The target is an acyl carrier protein from Verrucomicrobiaceae: MAGFPRLRTDQPMPSASTPTPDRIRDLIDGQLIELSAGFGAEDDLFEAGLDSMAIMQLLLLIEENFGVEIPMGEVTRDNFHTTTAITRLVAEKQTA

The starting binder is a nanobody (VHH): QVKLEESGGGSVQAGGSLRLSCAASGHTFSNVIMGWFRQVPGKEREGVARIIIGNGRTWYADSVRDRFTISQDNAKNTVYLQMNSLKLEDTAIYYCTLIRAIDNGIPNFYEVWGQGTQVTVSS

Backbone model:
């Protein structure tokens, strides 16, 4: 088999620091609160039991795993009510 | 009202050590994060180390991991930052911080910053 030269990479490889709803869910589930097996990216985290203490711990996990600090003024229900919302916020802070 | 009193800053040669202290005056708290940020003039503040009072979970910036240690005393209203193997780039104003959750179920937080203490590392 002939070798295949690398022609180009037109998008970056996913890094360990790329936020996704699944990765955010994995930080929450079992460590901070228990989530149902079918908990999806648009399901409400506050209805699942996310509280202020869990959010405080999540902020530290976000800093460790994604390298960003979320300003306390942006820690709002709208920004934290789903794993999709948290993912968007973390991604925005990575490019700011 | 919570007040933070920082101490322990100063000047040291590279490779040396310093220990910062931060005492929180007021009622004993549960559900708080205490920690340290630092700021070099002209740059953004950066987190250095944090600890959750109660369960003891810690976090460190990569730049200080393995050199700095955050700890709490048994009273749980005072935290320390042991800074070993200090480098020139550790020169900054170090701010103690405290974040307390005010209620459950709706994110609401109370955040306090100390006045800052200078750490200067020289060659």
């Amino acid at each position: 088999m002939a070798g295949f030269p690398r022609l180009r990479t037109d998008q970056p490889m996913p890094s360990a620091s790329t936020p996704t709803p699944d990765r955010i869910r994995d930080l929450i589930d079992g460590q901070l609160i228990e989530l149902s097996a079918g908990f999806g990216a648009e399901d409400d985290l506050f209805e699942a039991g996310l509280d202020s203490m869990a959010i405080m711990q999540l902020l530290l996990l976000i800093e460790e795993n994604f390298g960003v600090e979320i300003p306390m003024g942006e820690v709002t229900r709208d920004n934290f009510h789903t794993t999709t919302a948290i993912t968007r916020l973390v991604a925005e802070k990575q490019t700011a | 009202q919570v007040k933070l009193e920082e101490s322990g800053g100063g000047s040291v040669q590279a490779g040396g050590s310093l220990r910062l202290s931060c005492a929180a005056s007021g009622h004993t708290f549960s559900n708080v994060i205490m920690g340290w940020f630092r700021q070099v003039p002209g740059k953004e503040r950066e987190g250095v180390a944090r600890i959750i009072i109660g369960n003891g979970r810690t976090w460190y910036a990569d730049s200080v991991r393995d050199r700095f240690t955050i700890s709490q005393d048994n009273a749980k209203n005072t935290v320390y930052l042991q800074m070993n193997s200090l480098k020139l780039e550790d020169t900054a104003i170090y701010y103690c911080t405290l974040i307390r959750a005010i209620d459950n179920g709706i994110p609401n937080f109370y955040e306090v910053w100390g006045q800052g203490t200078q750490v200067t590392v020289s060659s």

The site is mostly helical. It combines hydrophobic target residues, including Phe46, Met53, Ile55, Met56, Leu60 and Met72, with polar Ser52 and Gln57 and acidic Asp51, Glu63, Glu64 and Glu69. Numbering is sequential along each chain and follows no antibody scheme.

All structures and outcomes here are computed predictions, not measurements. Each trial makes replacements in the working design, the best binder so far, and is compared with it.

## Trial 1: Pro107Ile and Glu111Tyr

What happens when CDR3 receives Pro107Ile and Glu111Tyr?

Result: The pair comes out far behind in the prediction and is dropped. Binder Pro107 rests against target Phe46, Ile55, Val75, Thr76 and Arg77, while binder Glu111 grazes target Met72. The variant cannot be placed reliably, so its contacts are unknown, and neither replacement can be blamed alone.

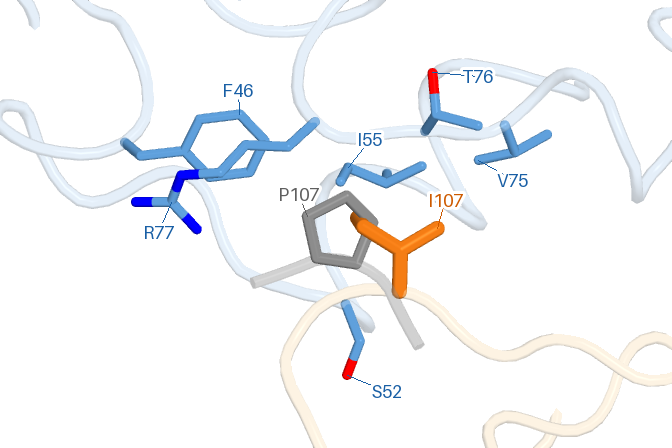
Pro107Ile near target Phe46, Ile55 and Val75, with the old side chain gray, the new one orange and target residues blue. Each close-up shows one of several predicted models, with close polar atoms joined by dashes; the text counts only contacts that most of the models share.

## Trial 2: Arg57Glu

How does a charge reversal in CDR2, Arg57Glu, fare?

Result: The prediction puts it level, so the starting binder stays. The arginine only brushes target Gln31, Gln57 and Leu61, whereas the glutamate lies against target Phe4. Binder Arg65 gains a salt bridge to target Glu64, and binder Ala101 leaves target Ser52, changes that may offset each other.

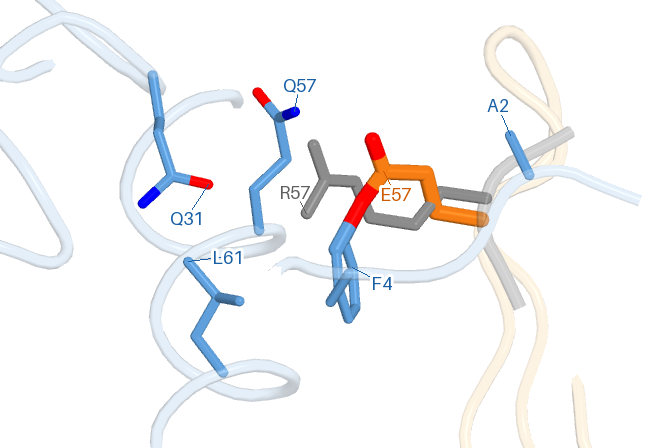
Arg57Glu with target Phe4, Gln31, Gln57 and Leu61.

## Trial 3: Arg50Tyr and Ala101Asp

What follows from Arg50Tyr in CDR2 with Ala101Asp in CDR3?

Result: This variant falls behind in the prediction and is set aside. Binder Arg50 touches target Leu60 and forms salt bridges with Glu63 and Glu69, and binder Ala101 meets target Ser52. No dependable pose emerges afterward. Removing a positive charge and adding a negative one may suit this acidic site poorly.

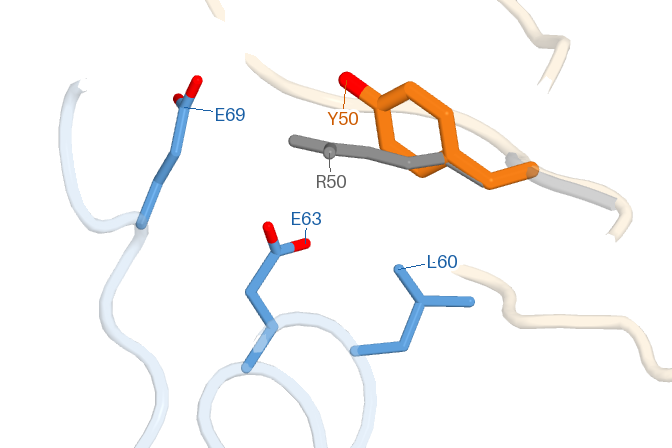
Arg50Tyr, laid onto the earlier pose, with target Leu60, Glu63 and Glu69.

## Trial 4: Ile33Phe

What does an aromatic ring in CDR1, Ile33Phe, do?

Result: It comes out ahead in the prediction, and Phe33 joins the working design. Both side chains contact target Met56 and Leu60, but the ring may fill this hydrophobic patch better. Binder Ile52 also gains target Met53 and Met56, and binder Arg57 reaches target Leu60, although binder Ala101 loses target Ser52.

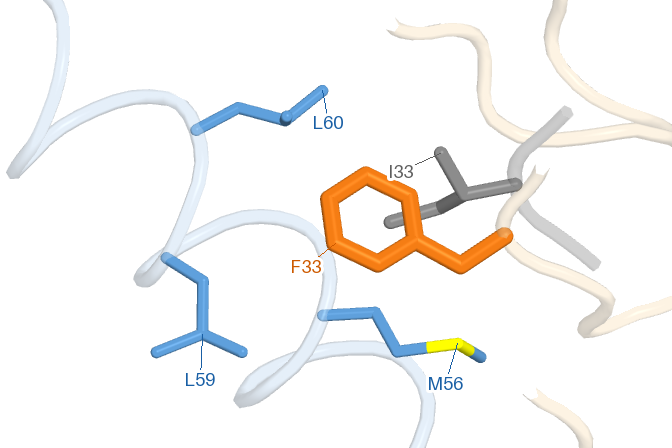
Ile33Phe beside target Met56, Leu59 and Leu60.

## Trial 5: Phe33Met

How does Phe33Met compare at the same position?

Result: Methionine moves ahead in the prediction and is carried forward. It keeps target Met56 and Leu60, and its flexible chain may fit them better than a ring or branched isoleucine. Binder Ala101 returns to target Ser52, which also gains a hydrogen bond with the backbone of binder Asn108. Binder Arg50 loses its packing against target Glu69.

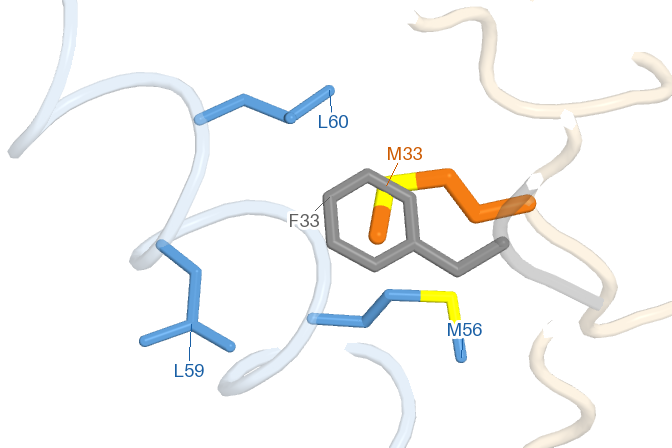
Phe33Met beside target Met56, Leu59 and Leu60.

## Trial 6: Asp103Leu and Ile106Leu

Where do Asp103Leu and Ile106Leu, both in CDR3, leave the design?

Result: It stays about even in the prediction, and neither is kept. Binder Asp103 hydrogen-bonds to target Ser52 but sits near the like charge of target Asp51; leucine instead packs against target Ser52 and Met53. Binder Leu106 preserves a backbone hydrogen bond to target Ser52 and adds contact with target Arg77. Extra packing and less repulsion may balance the lost hydrogen bonding.

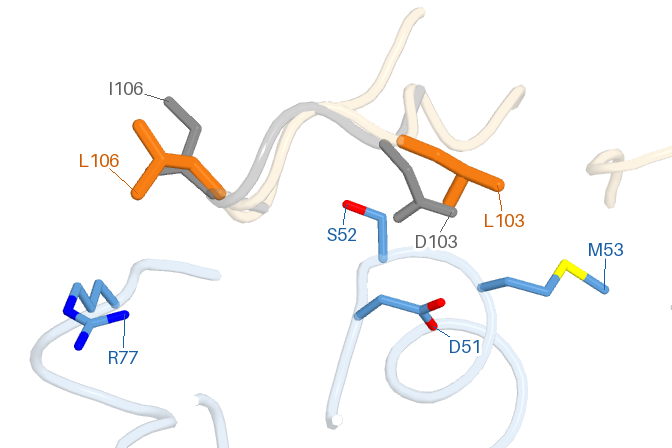
Asp103Leu and Ile106Leu with target Asp51, Ser52, Met53 and Arg77.

## Trial 7: Met33Gly and Asp103Ser

What is the effect of Met33Gly in CDR1 with Asp103Ser in CDR3?

Result: The prediction places the pair far behind, and it is discarded. Binder Met33 covers target Met56 and Leu60, whereas glycine hardly reaches Met56. Binder Ser103 loses the aspartate's hydrogen bonding to target Ser52 and finds no lasting partner. Both positions give up contacts, so either could contribute.

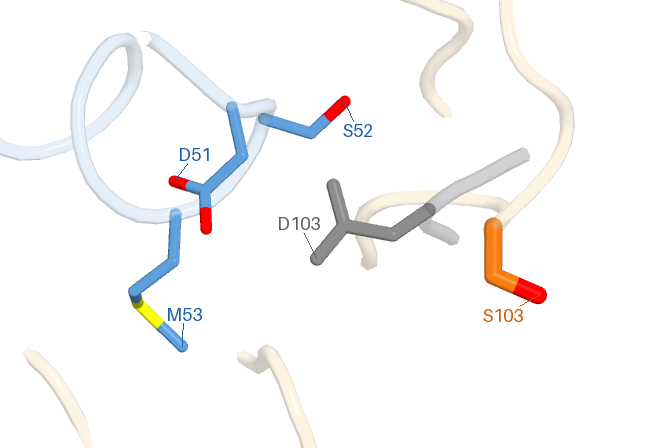
Asp103Ser with target Asp51, Ser52 and Met53.

## Trial 8: Gly54Arg and Arg57Tyr

How does the design respond to Gly54Arg and Arg57Tyr in CDR2?

Result: It comes out ahead in the prediction, and both enter the working design. Binder Arg54 leans on target Met53, where glycine has no stable contact. Binder Tyr57 keeps the arginine's contact with target Leu60, adds target Gln57 and Leu61, and hydrogen-bonds to target Glu64. A ring tipped with a hydroxyl plausibly suits this border between hydrophobic and acidic surface, though the credit belongs to the pair.

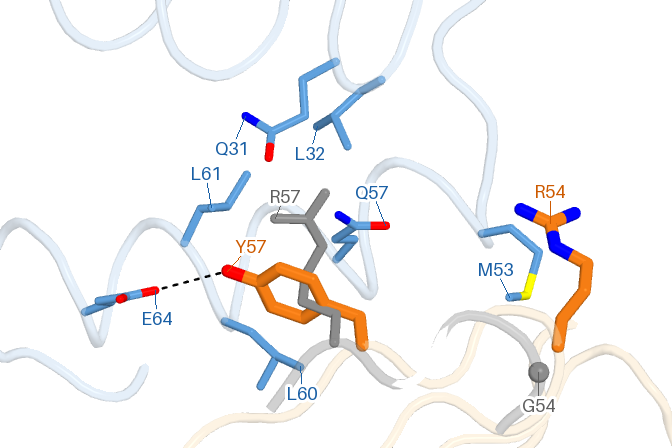
Gly54Arg and Arg57Tyr with target Met53, Gln57, Leu60, Leu61 and Glu64.

## Trial 9: Ile52Ser

What comes of Ile52Ser in CDR2?

Result: Serine lands far behind in the prediction, so isoleucine stays. Isoleucine packs against target Gln57 and Leu60, while the small, polar serine merely skims Met53 and Gln57. Binder Asn31, Phe37 and Arg50 lose interactions with target Met53, Glu69 and Glu63, respectively, though binder Ile99 gains target Met56. Hydrophobic bulk here appears to steady the wider interface.

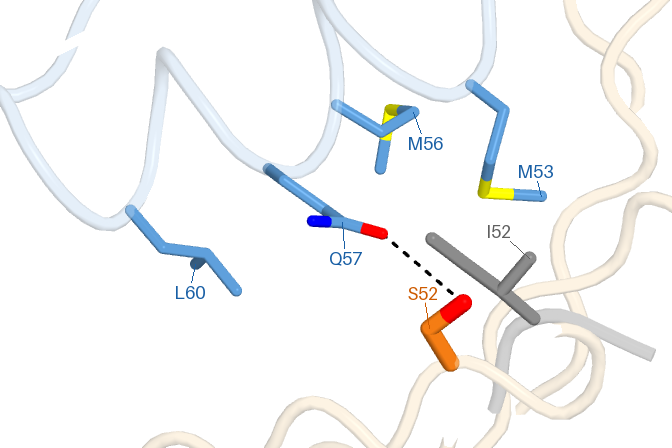
Ile52Ser with target Met53, Met56, Gln57 and Leu60.

## Trial 10: Glu111Gln

What does Glu111Gln, which removes a charge from CDR3, bring?

Result: The designs are roughly tied in the prediction, and Glu111 remains. Glutamate scarcely meets target Met72, and glutamine makes no consistent contact, suggesting a peripheral position. The salt bridge from binder Arg50 to target Glu69 disappears without evident cost.

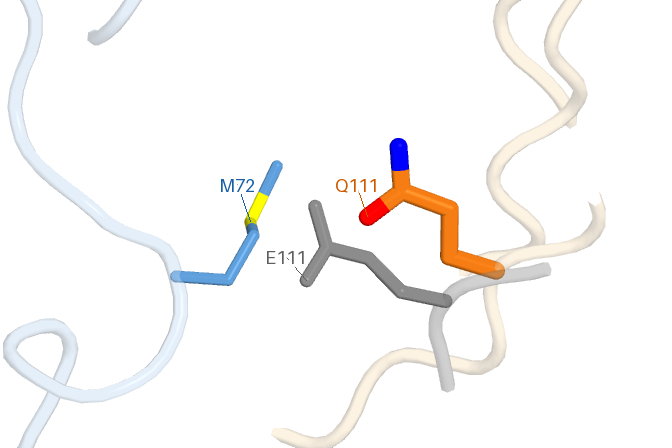
Glu111Gln with target Met72.

## Trial 11: Asn55Phe

How does Asn55Phe in CDR2 turn out?

Result: It comes out behind in the prediction and is not adopted. Asparagine hydrogen-bonds to target Gln57, whereas phenylalanine packs against target Met53 and Gln57. Binder Tyr57 also loses target Leu61 and Glu64, and binder Arg50 its bridge to target Glu69. The ring may unsettle its neighbors as well as removing a polar pairing.

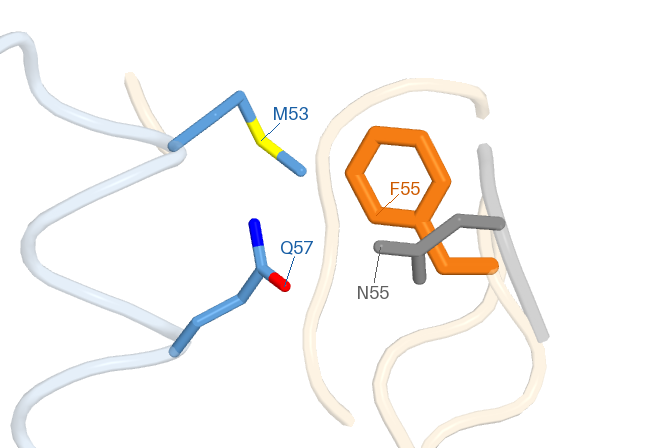
Asn55Phe beside target Met53 and Gln57.

## Trial 12: Arg54Val

Where does Arg54Val in CDR2 stand?

Result: It draws level in the prediction, leaving Arg54 in place. Arginine lies along target Met53, which the shorter valine only brushes, and binder Trp59 loses target Glu64. This tolerance hints that binder Tyr57 matters more in trial 8, although valine is not a return to glycine.

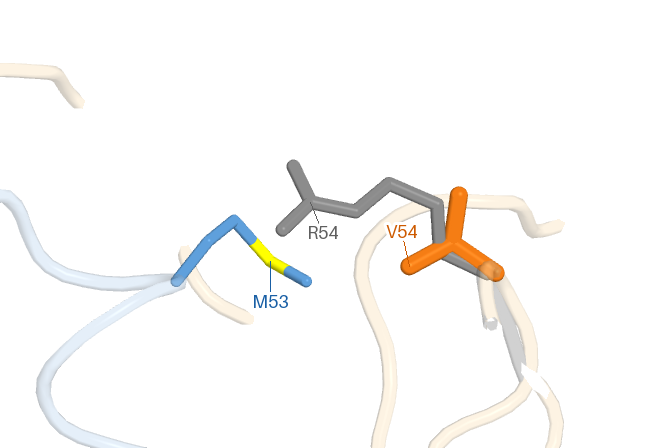
Arg54Val near target Met53, with the old binder laid onto the new pose.

## Trial 13: Ile99Val

What happens with Ile99Val in CDR3?

Result: The prediction shows little change, and Ile99 is retained. Both side chains reach target Met72, so the extra carbon seems dispensable. Target Glu64 exchanges its hydrogen bond with binder Tyr57 for a salt bridge with binder Arg65, while target Glu69 loses its bridge to binder Arg50.

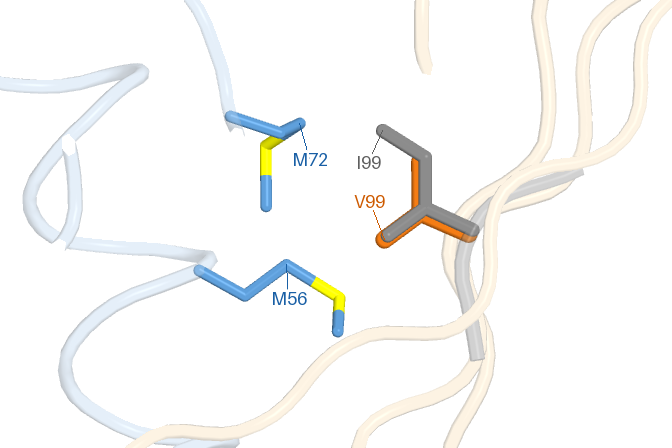
Ile99Val with target Met56 and Met72.

## Trial 14: Ile52Ser and Gly105Ile

How does Ile52Ser in CDR2 fare alongside Gly105Ile in CDR3?

Result: Together they finish far behind in the prediction and are dropped. Binder Ser52 hydrogen-bonds to target Gln57 but lacks isoleucine's packing against Gln57 and Leu60. Binder Ile105 grazes target Phe46, Ser52 and Arg77, where glycine has no regular contact, and the CDR3 backbone gains hydrogen bonds to target Ser52. Given trial 9, Ile52Ser could account for the setback by itself.

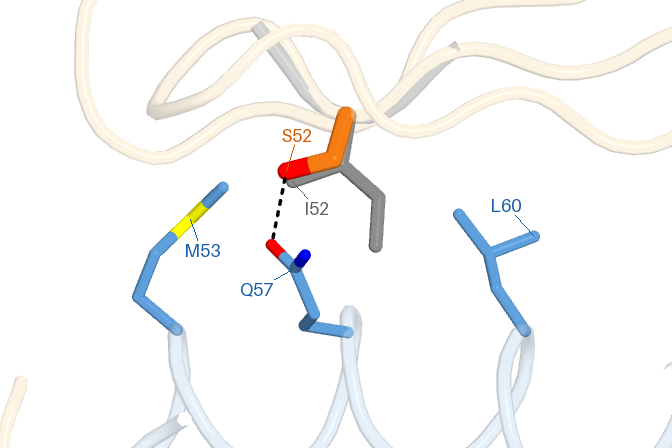
Ile52Ser near target Met53, Gln57 and Leu60, with the old binder laid onto the new pose.

## Trial 15: Arg50Leu and Asn55Asp

What do Arg50Leu and Asn55Asp do together in CDR2?

Result: They come out behind in the prediction, and neither is kept. The binder shifts: its Leu50 meets target Met53, giving up arginine's contact with target Leu60 and bridges to Glu63 and Glu69. Binder Asp55 ends up near those glutamates, without asparagine's hydrogen bond to target Gln57. Binder Phe37, Ile99 and Phe109 lose contacts too. Charge mismatch is a plausible cause, but the replacements are not tested separately.

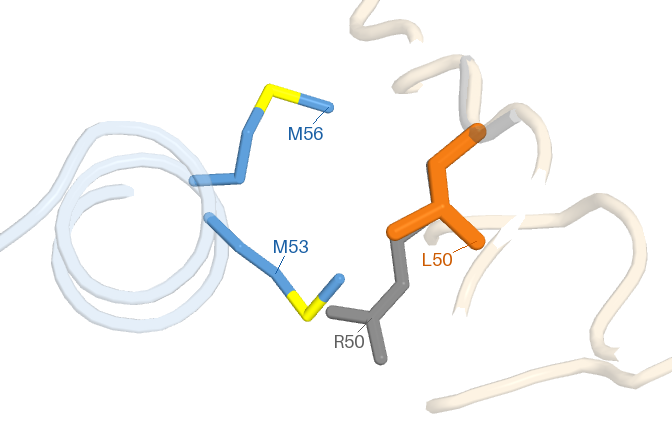
Arg50Leu near target Met53 and Met56, with the old binder laid onto the new pose.

## Trial 16: Pro107Met

What is the effect of Pro107Met in CDR3?

Result: Methionine runs even with proline in the prediction, so proline stays. Both touch target Phe46 and Ile55, and methionine extends to target Val75, Thr76, Arg77 and Phe80. Losses may cancel that gain, as binder Met33, Arg50 and Ala101 give up interactions with target Met56, Glu69 and Ser52, respectively.

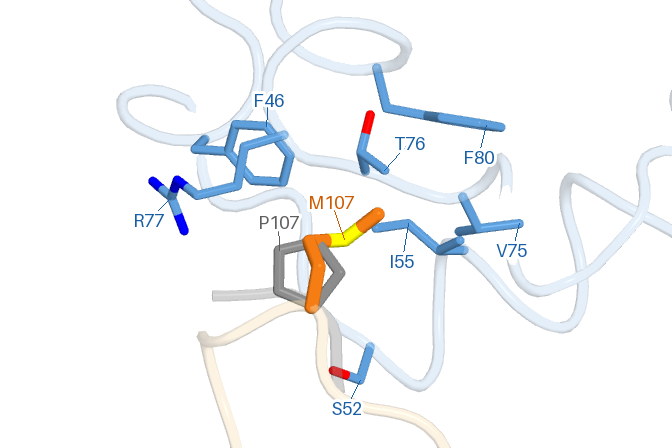
Pro107Met with target Phe46, Ile55, Val75, Arg77 and Phe80.

## Trial 17: Trp59Ile

How does Trp59Ile in CDR2 compare?

Result: Neither design pulls ahead in the prediction, and Trp59 remains. Isoleucine meets target Leu60, Glu63 and Glu64 just as tryptophan does, suggesting that the large ring is optional. Binder Ile99 gains target Met56, while binder Arg50 loses its bridge to target Glu69.

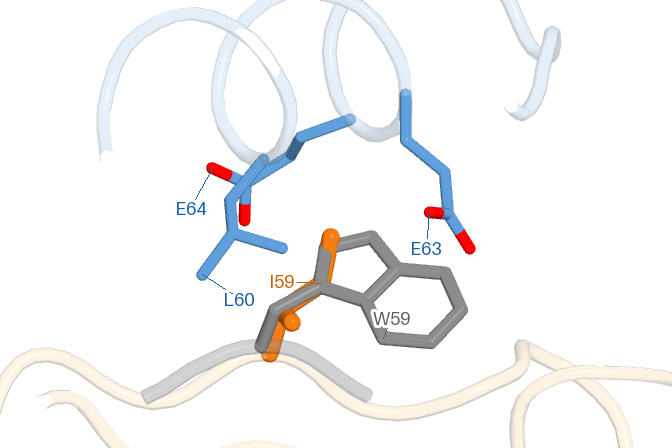
Trp59Ile beside target Leu60, Glu63 and Glu64.

## Trial 18: Pro107Leu

What follows from Pro107Leu in CDR3?

Result: It comes out level in the prediction and is not kept. Leucine adds target Val75 and Thr76 to proline's contacts with Phe46 and Ile55, but binder Met33 loses target Met56 and binder Arg50 its bridge to target Glu69. Target Glu64 trades binder Tyr57's hydrogen bond for a bridge to binder Arg65 and nears the like-charged binder Asp62. Gains and losses again seem to balance.

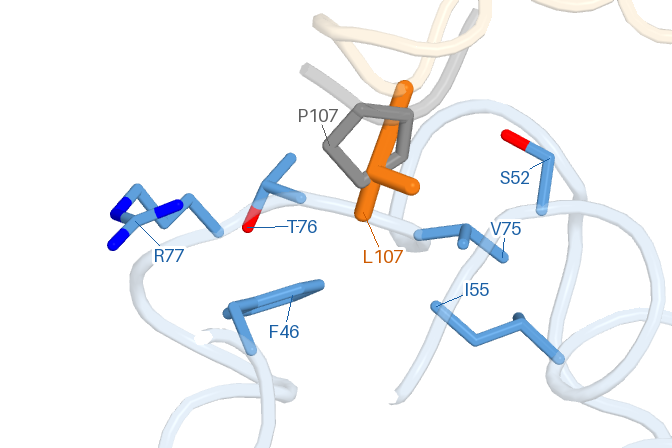
Pro107Leu near target Phe46, Ile55, Val75 and Thr76, with the old binder laid onto the new pose.

## Trial 19: Ile52Leu

Where does Ile52Leu in CDR2 leave the design?

Result: The prediction is essentially unchanged, so Ile52 stays. Leucine keeps target Gln57 and Leu60 and adds Met53 and Met56. Binder Met33, Tyr57 and Ala101 lose interactions, while binder Arg65 bridges to target Glu64. Unlike serine, leucine preserves hydrophobic bulk, which probably explains why it is tolerated.

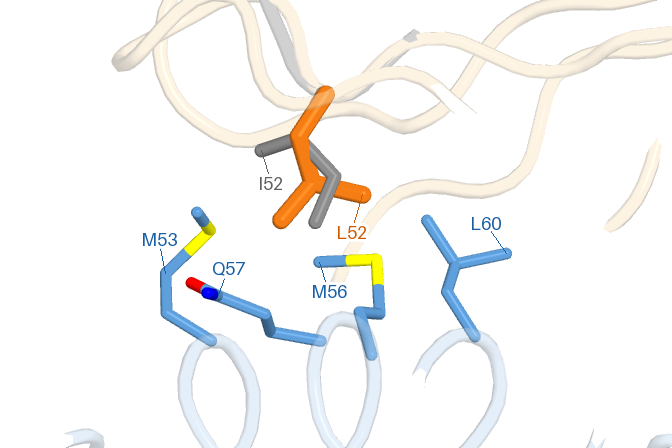
Ile52Leu with target Met53, Met56, Gln57 and Leu60.

## The final design

The best design overall is the one from trial 8: QVKLEESGGGSVQAGGSLRLSCAASGHTFSNVMMGWFRQVPGKEREGVARIIIRNGYTWYADSVRDRFTISQDNAKNTVYLQMNSLKLEDTAIYYCTLIRAIDNGIPNFYEVWGQGTQVTVSS

Relative to the start it carries Ile33Met, Gly54Arg and Arg57Tyr. It comes out far ahead of the starting binder in the prediction, with a confidently modelled interface.

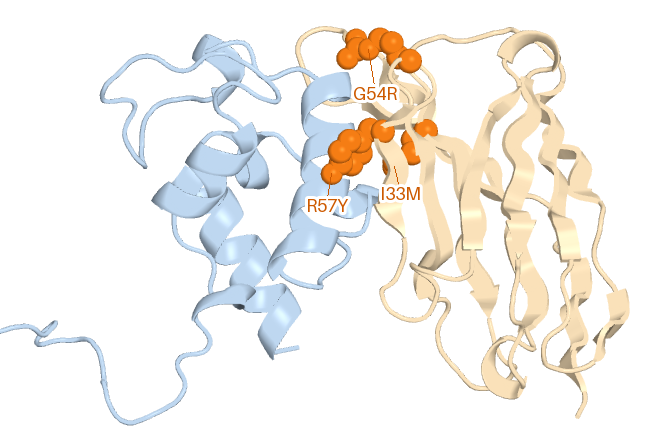
The final complex, with the target pale blue, the binder pale orange and side chains that differ from the start as orange spheres.

## What this target wants

The predictions favor hydrophobic cover over target Met56 and Leu60. Binder position 33 does best with methionine, then phenylalanine, then isoleucine, and binder position 52 with isoleucine or leucine. Binder Phe109, never varied, extends the cover to target Ile55, Met72 and Val75.

Around that patch, they favor matching polar groups: binder Arg50 facing target Glu63 and Glu69, binder Asn55 at target Gln57, and binder Tyr57, introduced with Arg54, spanning target Leu60, Leu61 and Glu64. Binder positions 54, 59, 99 and 111 tolerate the single replacements tried, and methionine or leucine at 107 adds contacts without improving predicted binding.

The predictions argue against serine at binder position 52 and phenylalanine at 55. On evidence from pairs only, they also disfavor Met33Gly with Asp103Ser, Pro107Ile with Glu111Tyr, and removing binder Arg50 while adding an aspartate near this acidic surface.